# Tuning a minibinder against an RNase H type-1 domain-containing protein

The starting design was an 82-residue helical minibinder that lay across an RNase H type-1 domain-containing protein. Its helix 2 covered the target's strands, the following loop and the start of helix 3 gripped a target loop, and helices 3 and 4 leaned on the target's helices.

Target: MQKVDVFIQTTAKGPVIKKHTAYMYVLKIVINGKEFIRNGKGTLENVTENQATLQAIIHALMRFHENCEIRINTSCEHVLNSCRNAWPQQWEKAGWTKANGKEVKNADLWQQYLNVSCGHVISWSDSAHEFTKYMEYELKKMEESWTK

Starting design: MDIKKLSEKELKKLAKKYLKIAKKKYKKNKKKKPKDAKKIFDKLFKYPSEHHLKVIRRAIKSKDYEILAYRIEEFLKSLKKN

A model of the two together, with the target as the first chain:
């Protein structure tokens, strides 16, 4: 099973505001000492940080055809903590309903995440990394293209 | 064909047809054991495999039409004659 690093960033900041948002992911894999880097970018309308982060992860994981050991890096605390606690799996088993009878927020995106993440061995990190500044620069360019 | 304009029923039917094709390609490709780094990379991301099939099956069952549309569009582009 190959080891892959996936780095996720968005222009969405903070937990509440929905806005026009850019996202980016970077895939890095080393095979036989050779480094392969791929990325993807996109824009999203009227989304929160959680929604943009999930969309970026889903798009990144959509690239995979084989099961891998995947380390996903994101600064989005809610997505990171939800996945570390295996809450999406619990929510799927419970039919996307919380214990209090209310629906899980973003259940459609969480279902998409589970569909594309199944079979991988996934771990999570939130530390700064070698692509942090590069991705900030690329995302800033995308954001500037629609505010000018 | 514009995948975004298909009904959910049409998309599900097309996804099942694609699943049959992908399964045949997977049976052929799983015999390949590439040692070259680029070929190993391509196998992870370009050829139908067990994970790829599982994603499609889950998307059909959960009615995840966004993922189904994405996978079918990706496949149709691979058939582009130009």
């Amino acid at each position: 099973m190959q080891k892959v690093d996936v780095f996720i960033q968005t222009t969405a900041k903070g937990p509440v505001i929905k806005k026009h948002t850019a996202y980016m992911y970077v895939l890095k894999i080393v095979i036989n000492g050779k480094e392969f880097i791929r990325n993807g970018k996109g824009t999203l309308e009227n989304v929160t940080e959680n929604q943009a982060t999930l969309q970026a992860i889903i798009h990144a994981l959509m690239r995979f055809h084989e099961n891998c050991e995947i380390r996903i890096n994101t600064s989005c605390e809610h997505v990171l903590n939800s996945c570390r606690n295996a809450w999406p799996q619990q929510w799927e088993k419970a039919g996307w309903t919380k214990a209090n009878g209310k629906e899980v927020k973003n259940a459609d995106l969480w279902q998409q995440y589970l569909n594309v993440s199944c079979g991988h061995v996934i771990s999570w990190s939130d530390s700064a990394h070698e692509f942090t500044k590069y991705m900030e620069y690329e995302l800033k360019k995308m954001e500037e293209s629609w505010t000018k | 064909m514009d995948i975004k304009k298909l009904s959910e029923k049409e998309l599900k039917k097309l996804a099942k047809k694609y699943l049959k094709i992908a399964k045949k390609k997977y049976k052929k490709n799983k015999k390949k054991k590439p040692k070259d780094a680029k070929k190993i990379f391509d196998k992870l991301f370009k050829y139908p495999s067990e994970h790829h099939l599982k994603v499609i099956r889950r998307a059909i069952k959960s009615k995840d039409y966004e993922i189904l549309a994405y996978r079918i569009e990706e496949f149709l582009k691979s058939l582009k004659k130009n």

All structures and effects on binding here were computed, and none was measured. Each mutant was built on the baseline, meaning the best design up to that point, and compared with it.

## Helices 2 and 4

In Leu44Lys + Lys46Asp, the original Leu44 rested against target Gln2 and Glu66, while Lys46 only grazed target His65. The mutant was expected to be a much weaker binder. Lys44 and Asp46 formed salt bridges with target Glu66 and Arg38, respectively, but backbone hydrogen bonds from binder positions 44 and 52 to the target loop disappeared. The new charge pairs apparently could not compensate.

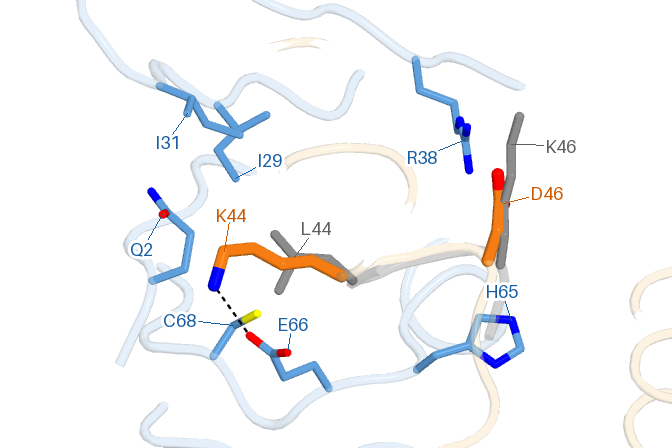
Leu44Lys + Lys46Asp is shown near target Arg38, His65 and Glu66, with old side chains gray, new ones orange and target residues blue. These views use one predicted model apiece and draw its polar contacts as dashes; some don't hold up in repeat predictions, and the text doesn't count them.

Glu66Gln changed a binder residue that hydrogen-bonded to target Gln112. Predicted binding stayed about level, so the baseline stood. Gln66 kept that bond and added one to target Gln55, suggesting that the negative charge was dispensable.

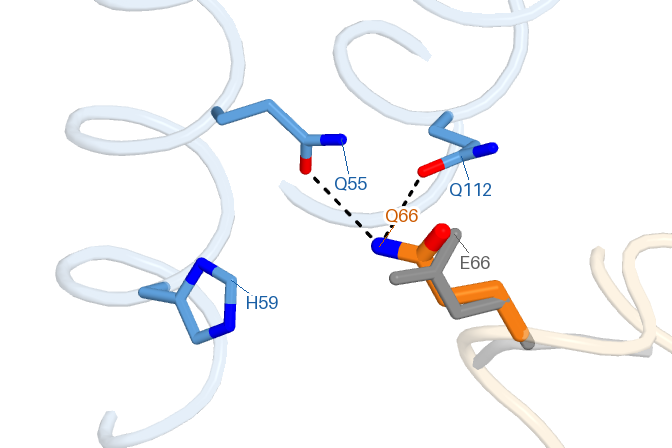
Glu66Gln is shown with target Gln55, His59 and Gln112.

Ile67Val trimmed a side chain lying against target Gln112 and Val116. This was expected to be an equally good binder and was not kept. Valine reached both partners, so the extra methyl group seemed to matter little.

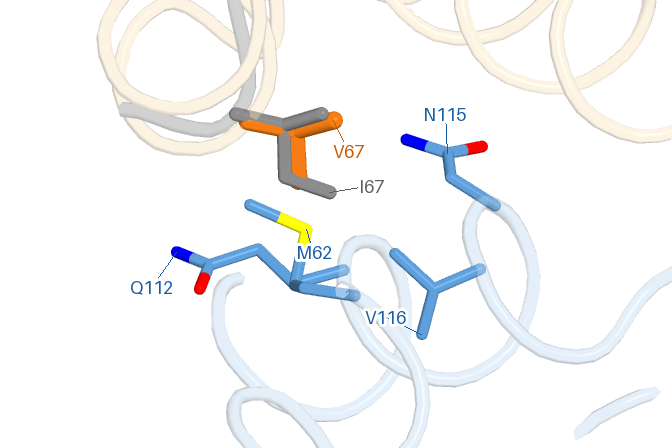
Ile67Val appears beside target Met62, Gln112 and Val116.

Lys43Asp + Leu44Phe replaced the lysine salt-bridged to target Glu66 and the leucine beside target Gln2 and Glu66. A much weaker binder was expected. Phe44 reached further, to target Ile29, Phe64 and Cys68, but its backbone hydrogen bonds were gone, as was the salt bridge. Either the ring's bulk or the charge reversal could have been responsible.

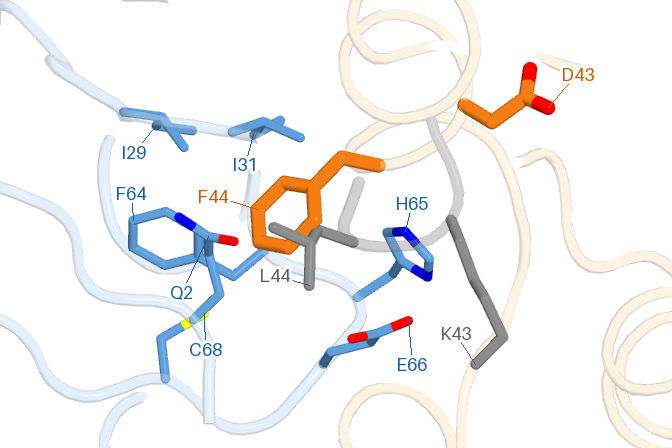
Lys43Asp + Leu44Phe is shown with target Ile29, Phe64, Glu66 and Cys68.

Phe41Trp enlarged the ring covering target Ile29, Phe36 and Arg38. Expected binding was essentially unchanged, and Phe41 stayed. Tryptophan covered the same residues, so this patch appeared to accept either aromatic.

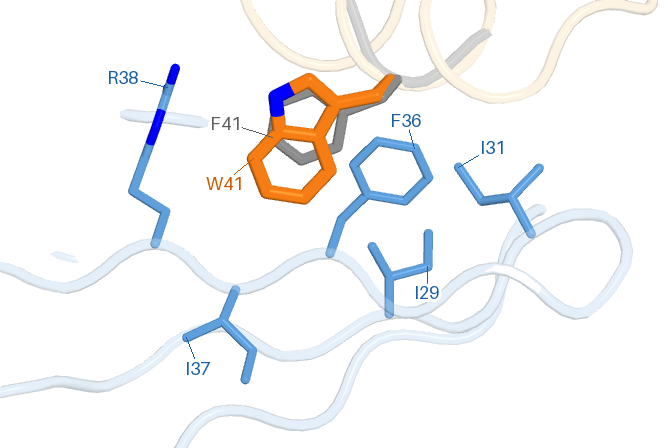
Phe41Trp appears with target Ile29, Phe36 and Arg38.

## The target's central loop and its flanks

Lys43Arg + Leu44Arg + Ser49Tyr + His52Leu altered residues that together held target His65 and Glu66 through packing, hydrogen bonds and a salt bridge. The result was expected to be a far weaker binder. It could not be placed reliably on the target, so no contacts explain the loss, though crowding around the loop is plausible.

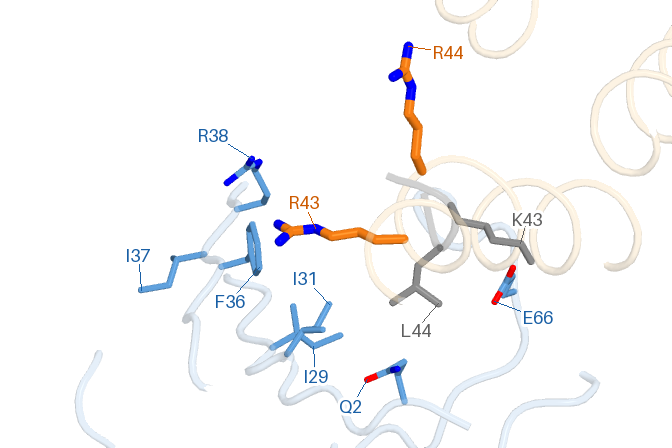
Leu44Arg and Lys43Arg are overlaid on the earlier design's pose, near target Gln2, Ile31 and Glu66.

Ile40Gly + Phe41Gln + Ser62Asp + Arg71Tyr spanned the interface. Ile40 had touched target Gln2 and Ile31, Phe41 the strands, and Ser62 target Gln111 and Asn115, while Arg71 bonded to target Met62, Phe64 and His65. The expectation was again a much weaker binder. Its pose was uncertain, and stripping hydrophobic surface from helix 2 is only one possible cause.

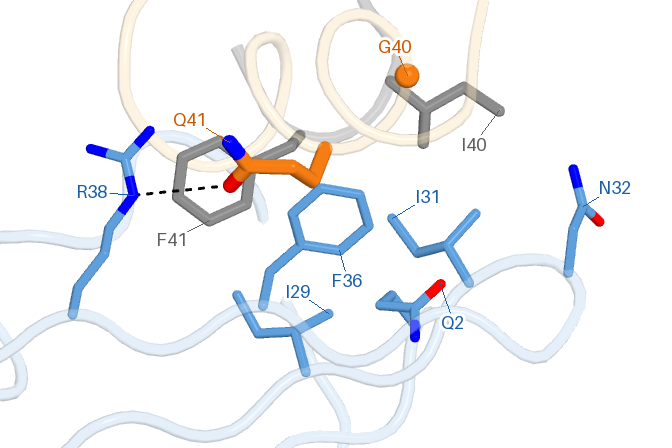
Phe41Gln and Ile40Gly are shown with target Ile29, Ile31 and Phe36.

In Ala37Leu + Arg58Gln + Ile67Val + Tyr70His, Ala37 had sat on target Ile31, Lys34 and Phe36, Arg58 had paired with target Glu92, and Ile67 and Tyr70 had met the target's helices. This mutant was expected to be a weaker binder. Packing largely survived, but the salt bridge went, along with hydrogen bonds from the backbones of binder Lys35 and Tyr47. Ile67Val had been neutral alone, which cast suspicion on the other mutations.

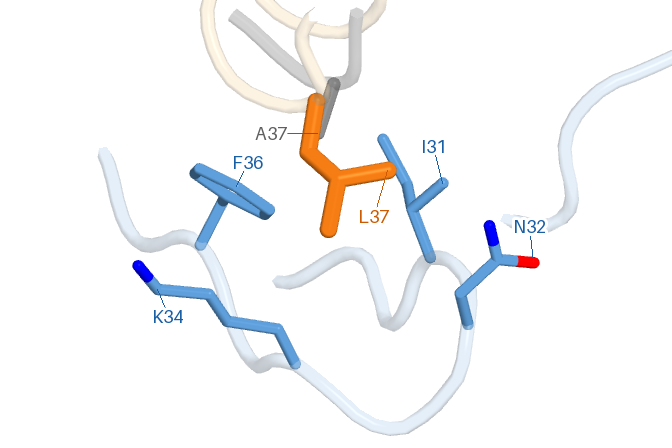
Ala37Leu appears among target Ile31, Asn32, Lys34 and Phe36.

Ala37Pro + Leu44Ile + Glu66Tyr + Lys81Asn changed the alanine on the strands, the leucine at the target loop, the glutamate bonded to target Gln112, and a lysine with no lasting contact. It was expected to be a stronger binder and became the baseline. Pro37 kept alanine's partners, and Ile44 preserved the backbone bonds lost in the lysine and phenylalanine mutants. Tyr66 lay against target Gln112 and hydrogen-bonded to target His59. That bond may have helped, but no mutation was tested alone.

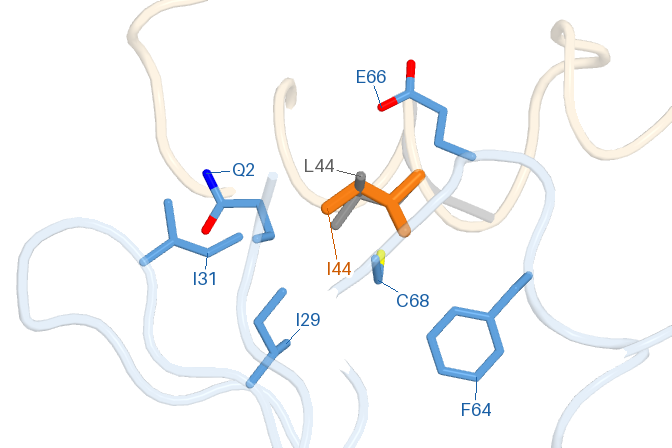
Leu44Ile is shown with target Gln2, Phe64, Glu66 and Cys68.

## The binder's loops and their neighbors

Asp64Asn removed the charge from a loop residue that touched target Gln112 and hydrogen-bonded to target Asn115. A much weaker binder was expected. Asn64 hardly reached the target, and binder Arg58 and Ser62 also lost hydrogen bonds to Asn115. The aspartate had probably helped organize this polar cluster.

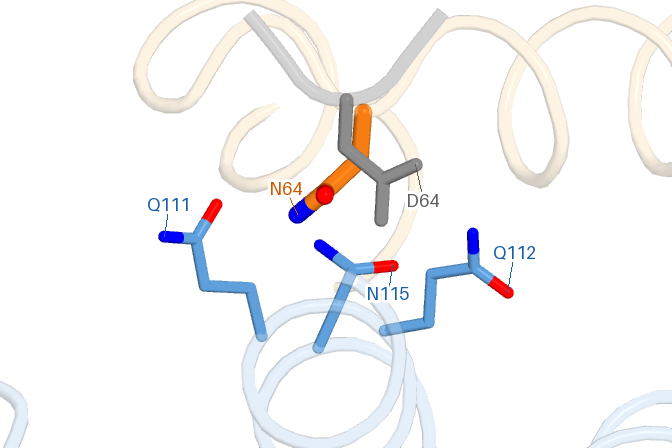
Asp64Asn appears beside target Gln111, Gln112 and Asn115.

Ser49Gln lengthened a residue that hydrogen-bonded to the backbone of target His65 and Glu66. This mutant was expected to be a stronger binder, and it was carried forward. Gln49 lay against both residues instead, and binder His51 gained a backbone bond with His65. Better seating of the loop may have outweighed the losses, which included binder Lys43's salt bridge.

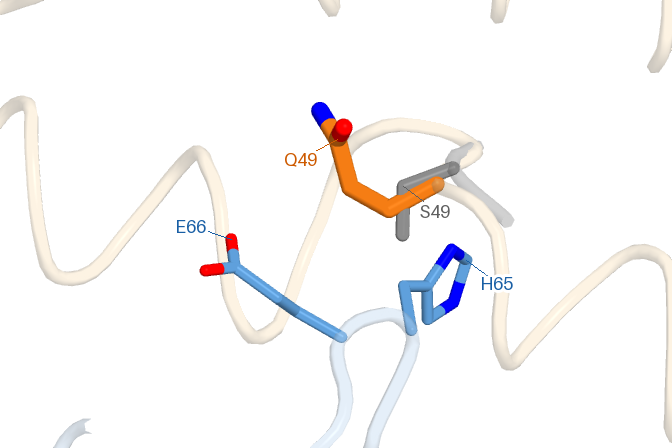
Ser49Gln is shown with target His65 and Glu66.

Phe45Asn replaced a ring nestled against target Ile29, Arg63 and Phe64. The change was expected to give a far weaker binder. Asn45 made no lasting contact, and binder Pro37 came away from target Lys34 and Phe36. The ring likely anchored helix 2 in a way a small amide could not.

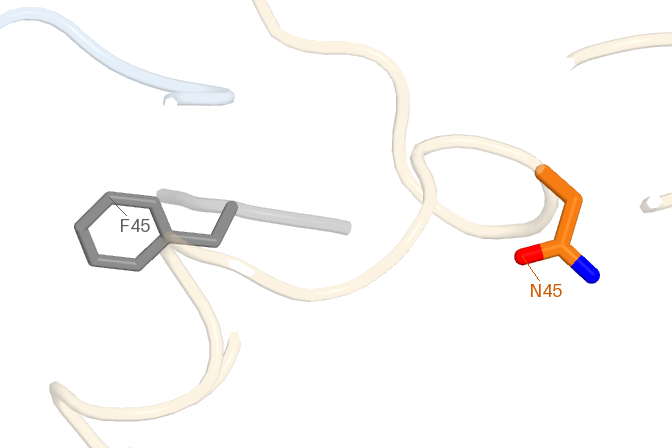
Phe45Asn is shown with the old binder overlaid on the new pose and no target residue near enough to draw.

Asp64Gln + Arg71Leu changed the aspartate bonded to target Asn115 and the arginine bonded to the backbone of target Met62. Expected to be a stronger binder, this mutant became the baseline. Gln64 kept the Asn115 bond and added one to the backbone of target Gln111, while Leu71 made hydrophobic contact with Met62. Glutamine's extra length may have let it reach where asparagine had not. Charge at position 64 thus seemed unnecessary here, although the gain could have come from either mutation.

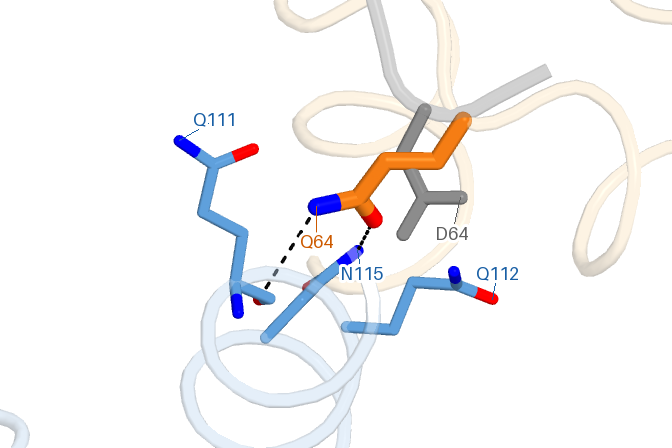
Asp64Gln appears with target Gln111, Gln112 and Asn115.

In Tyr47Gln + Gln49Glu + Glu50Leu + Ile67Leu, Tyr47's backbone had bonded to target His65, Gln49 had covered target His65 and Glu66, Glu50 had only brushed His65, and Ile67 had touched target Met62 and Gln112. The combination was expected to be a weaker binder. Gln47 kept the backbone bond, Leu50 stayed peripheral, and Leu67 traded Gln112 for target Val116. Glu49 sat close to target Glu66, making repulsion a likely but unproven cause.

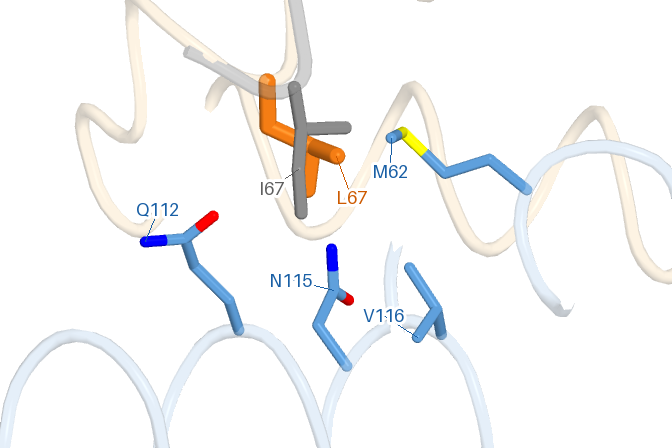
Ile67Leu is shown with target Met62, Gln112 and Val116.

## The target's strands and helical face

Phe41Gln + Arg58Thr replaced the ring on target Ile29, Phe36 and Arg38, and the arginine engaging target Asn115 and Cys118. A weaker binder was expected. Gln41 hydrogen-bonded to Arg38 but left Ile29, while Thr58 merely touched Asn115. Lost hydrophobic cover and shorter reach could both have contributed.

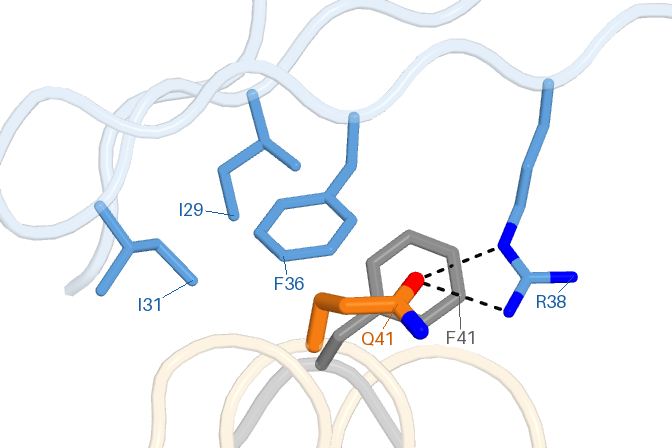
Phe41Gln appears beside target Ile29, Phe36 and Arg38.

Ile67Val came up again, with the isoleucine now against target Met62 and Gln112. The mutant was expected to be a comparable binder, and Ile67 remained. Valine kept both contacts, which probably explains the tolerance, although binder Arg58 lost its hydrogen bonds to target Asn115.

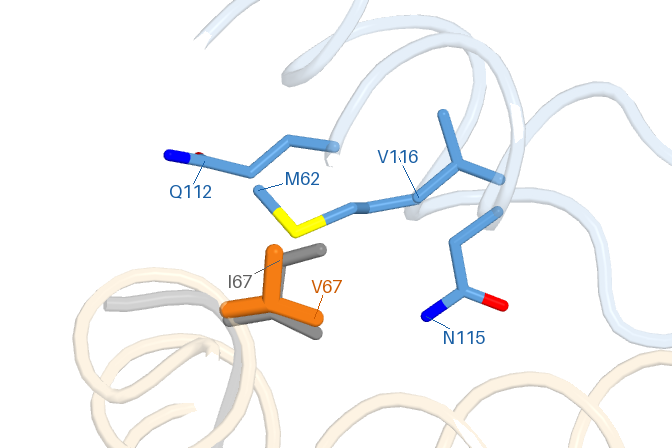
Ile67Val is shown near target Met62, Gln112 and Asn115.

Ala59Arg + Tyr70Ile changed an alanine that skimmed target Asn115 and a tyrosine spanning target His59 and Met62. This was expected to be a much weaker binder. The pose moved, Arg59 found no stable partner, Ile70 kept only His59, and binder His51 lost its backbone bond with target His65. Either arginine's bulk or the missing ring may have unseated the binder.

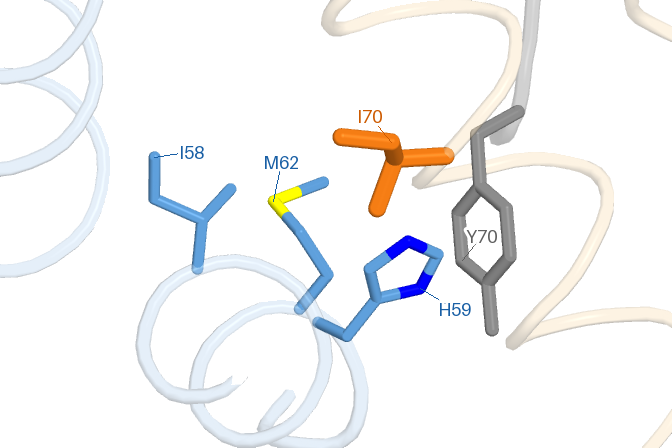
Tyr70Ile appears with target Ile58, His59 and Met62.

## The whole interface

The best design carried Ala37Pro + Leu44Ile + Ser49Gln + Asp64Gln + Glu66Tyr + Arg71Leu + Lys81Asn. It was expected to be a much stronger binder than the start, with a confidently predicted interface.

Final design: MDIKKLSEKELKKLAKKYLKIAKKKYKKNKKKKPKDPKKIFDKIFKYPQEHHLKVIRRAIKSKQYYILAYLIEEFLKSLKNN

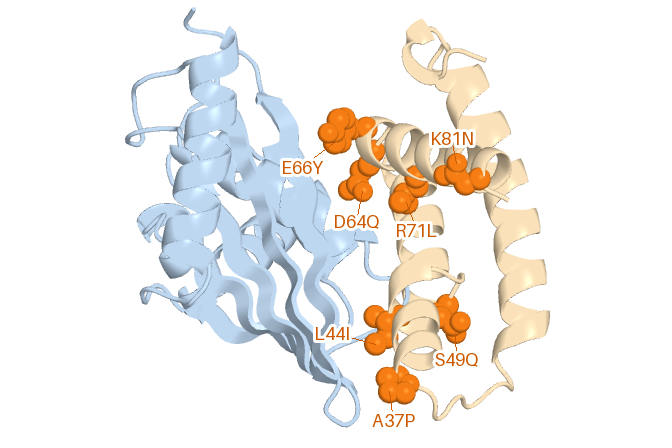
The final complex is shown with the target pale blue, the binder pale orange and side chains that differ from the start as orange spheres.

Over the target's strands, the predictions favored a hydrophobic helix 2, with phenylalanine at binder position 45, an aromatic at 41, and proline and isoleucine at 37 and 40. At target His65 and Glu66, they favored glutamine at 49 and intact backbone hydrogen bonds from binder Ile44, His51 and His52. Along the target's helices, the preferred design used long polar side chains at 58 and 64, tyrosines at 66 and 70, and leucine at 71, with isoleucine or valine equally acceptable at 67.

The clearest things to avoid were asparagine at 45 or 64. Combined mutants also argued, less directly, against charged or aromatic residues at 44, glutamine at 41, and acidic residues at 43 or 49 near target Glu66.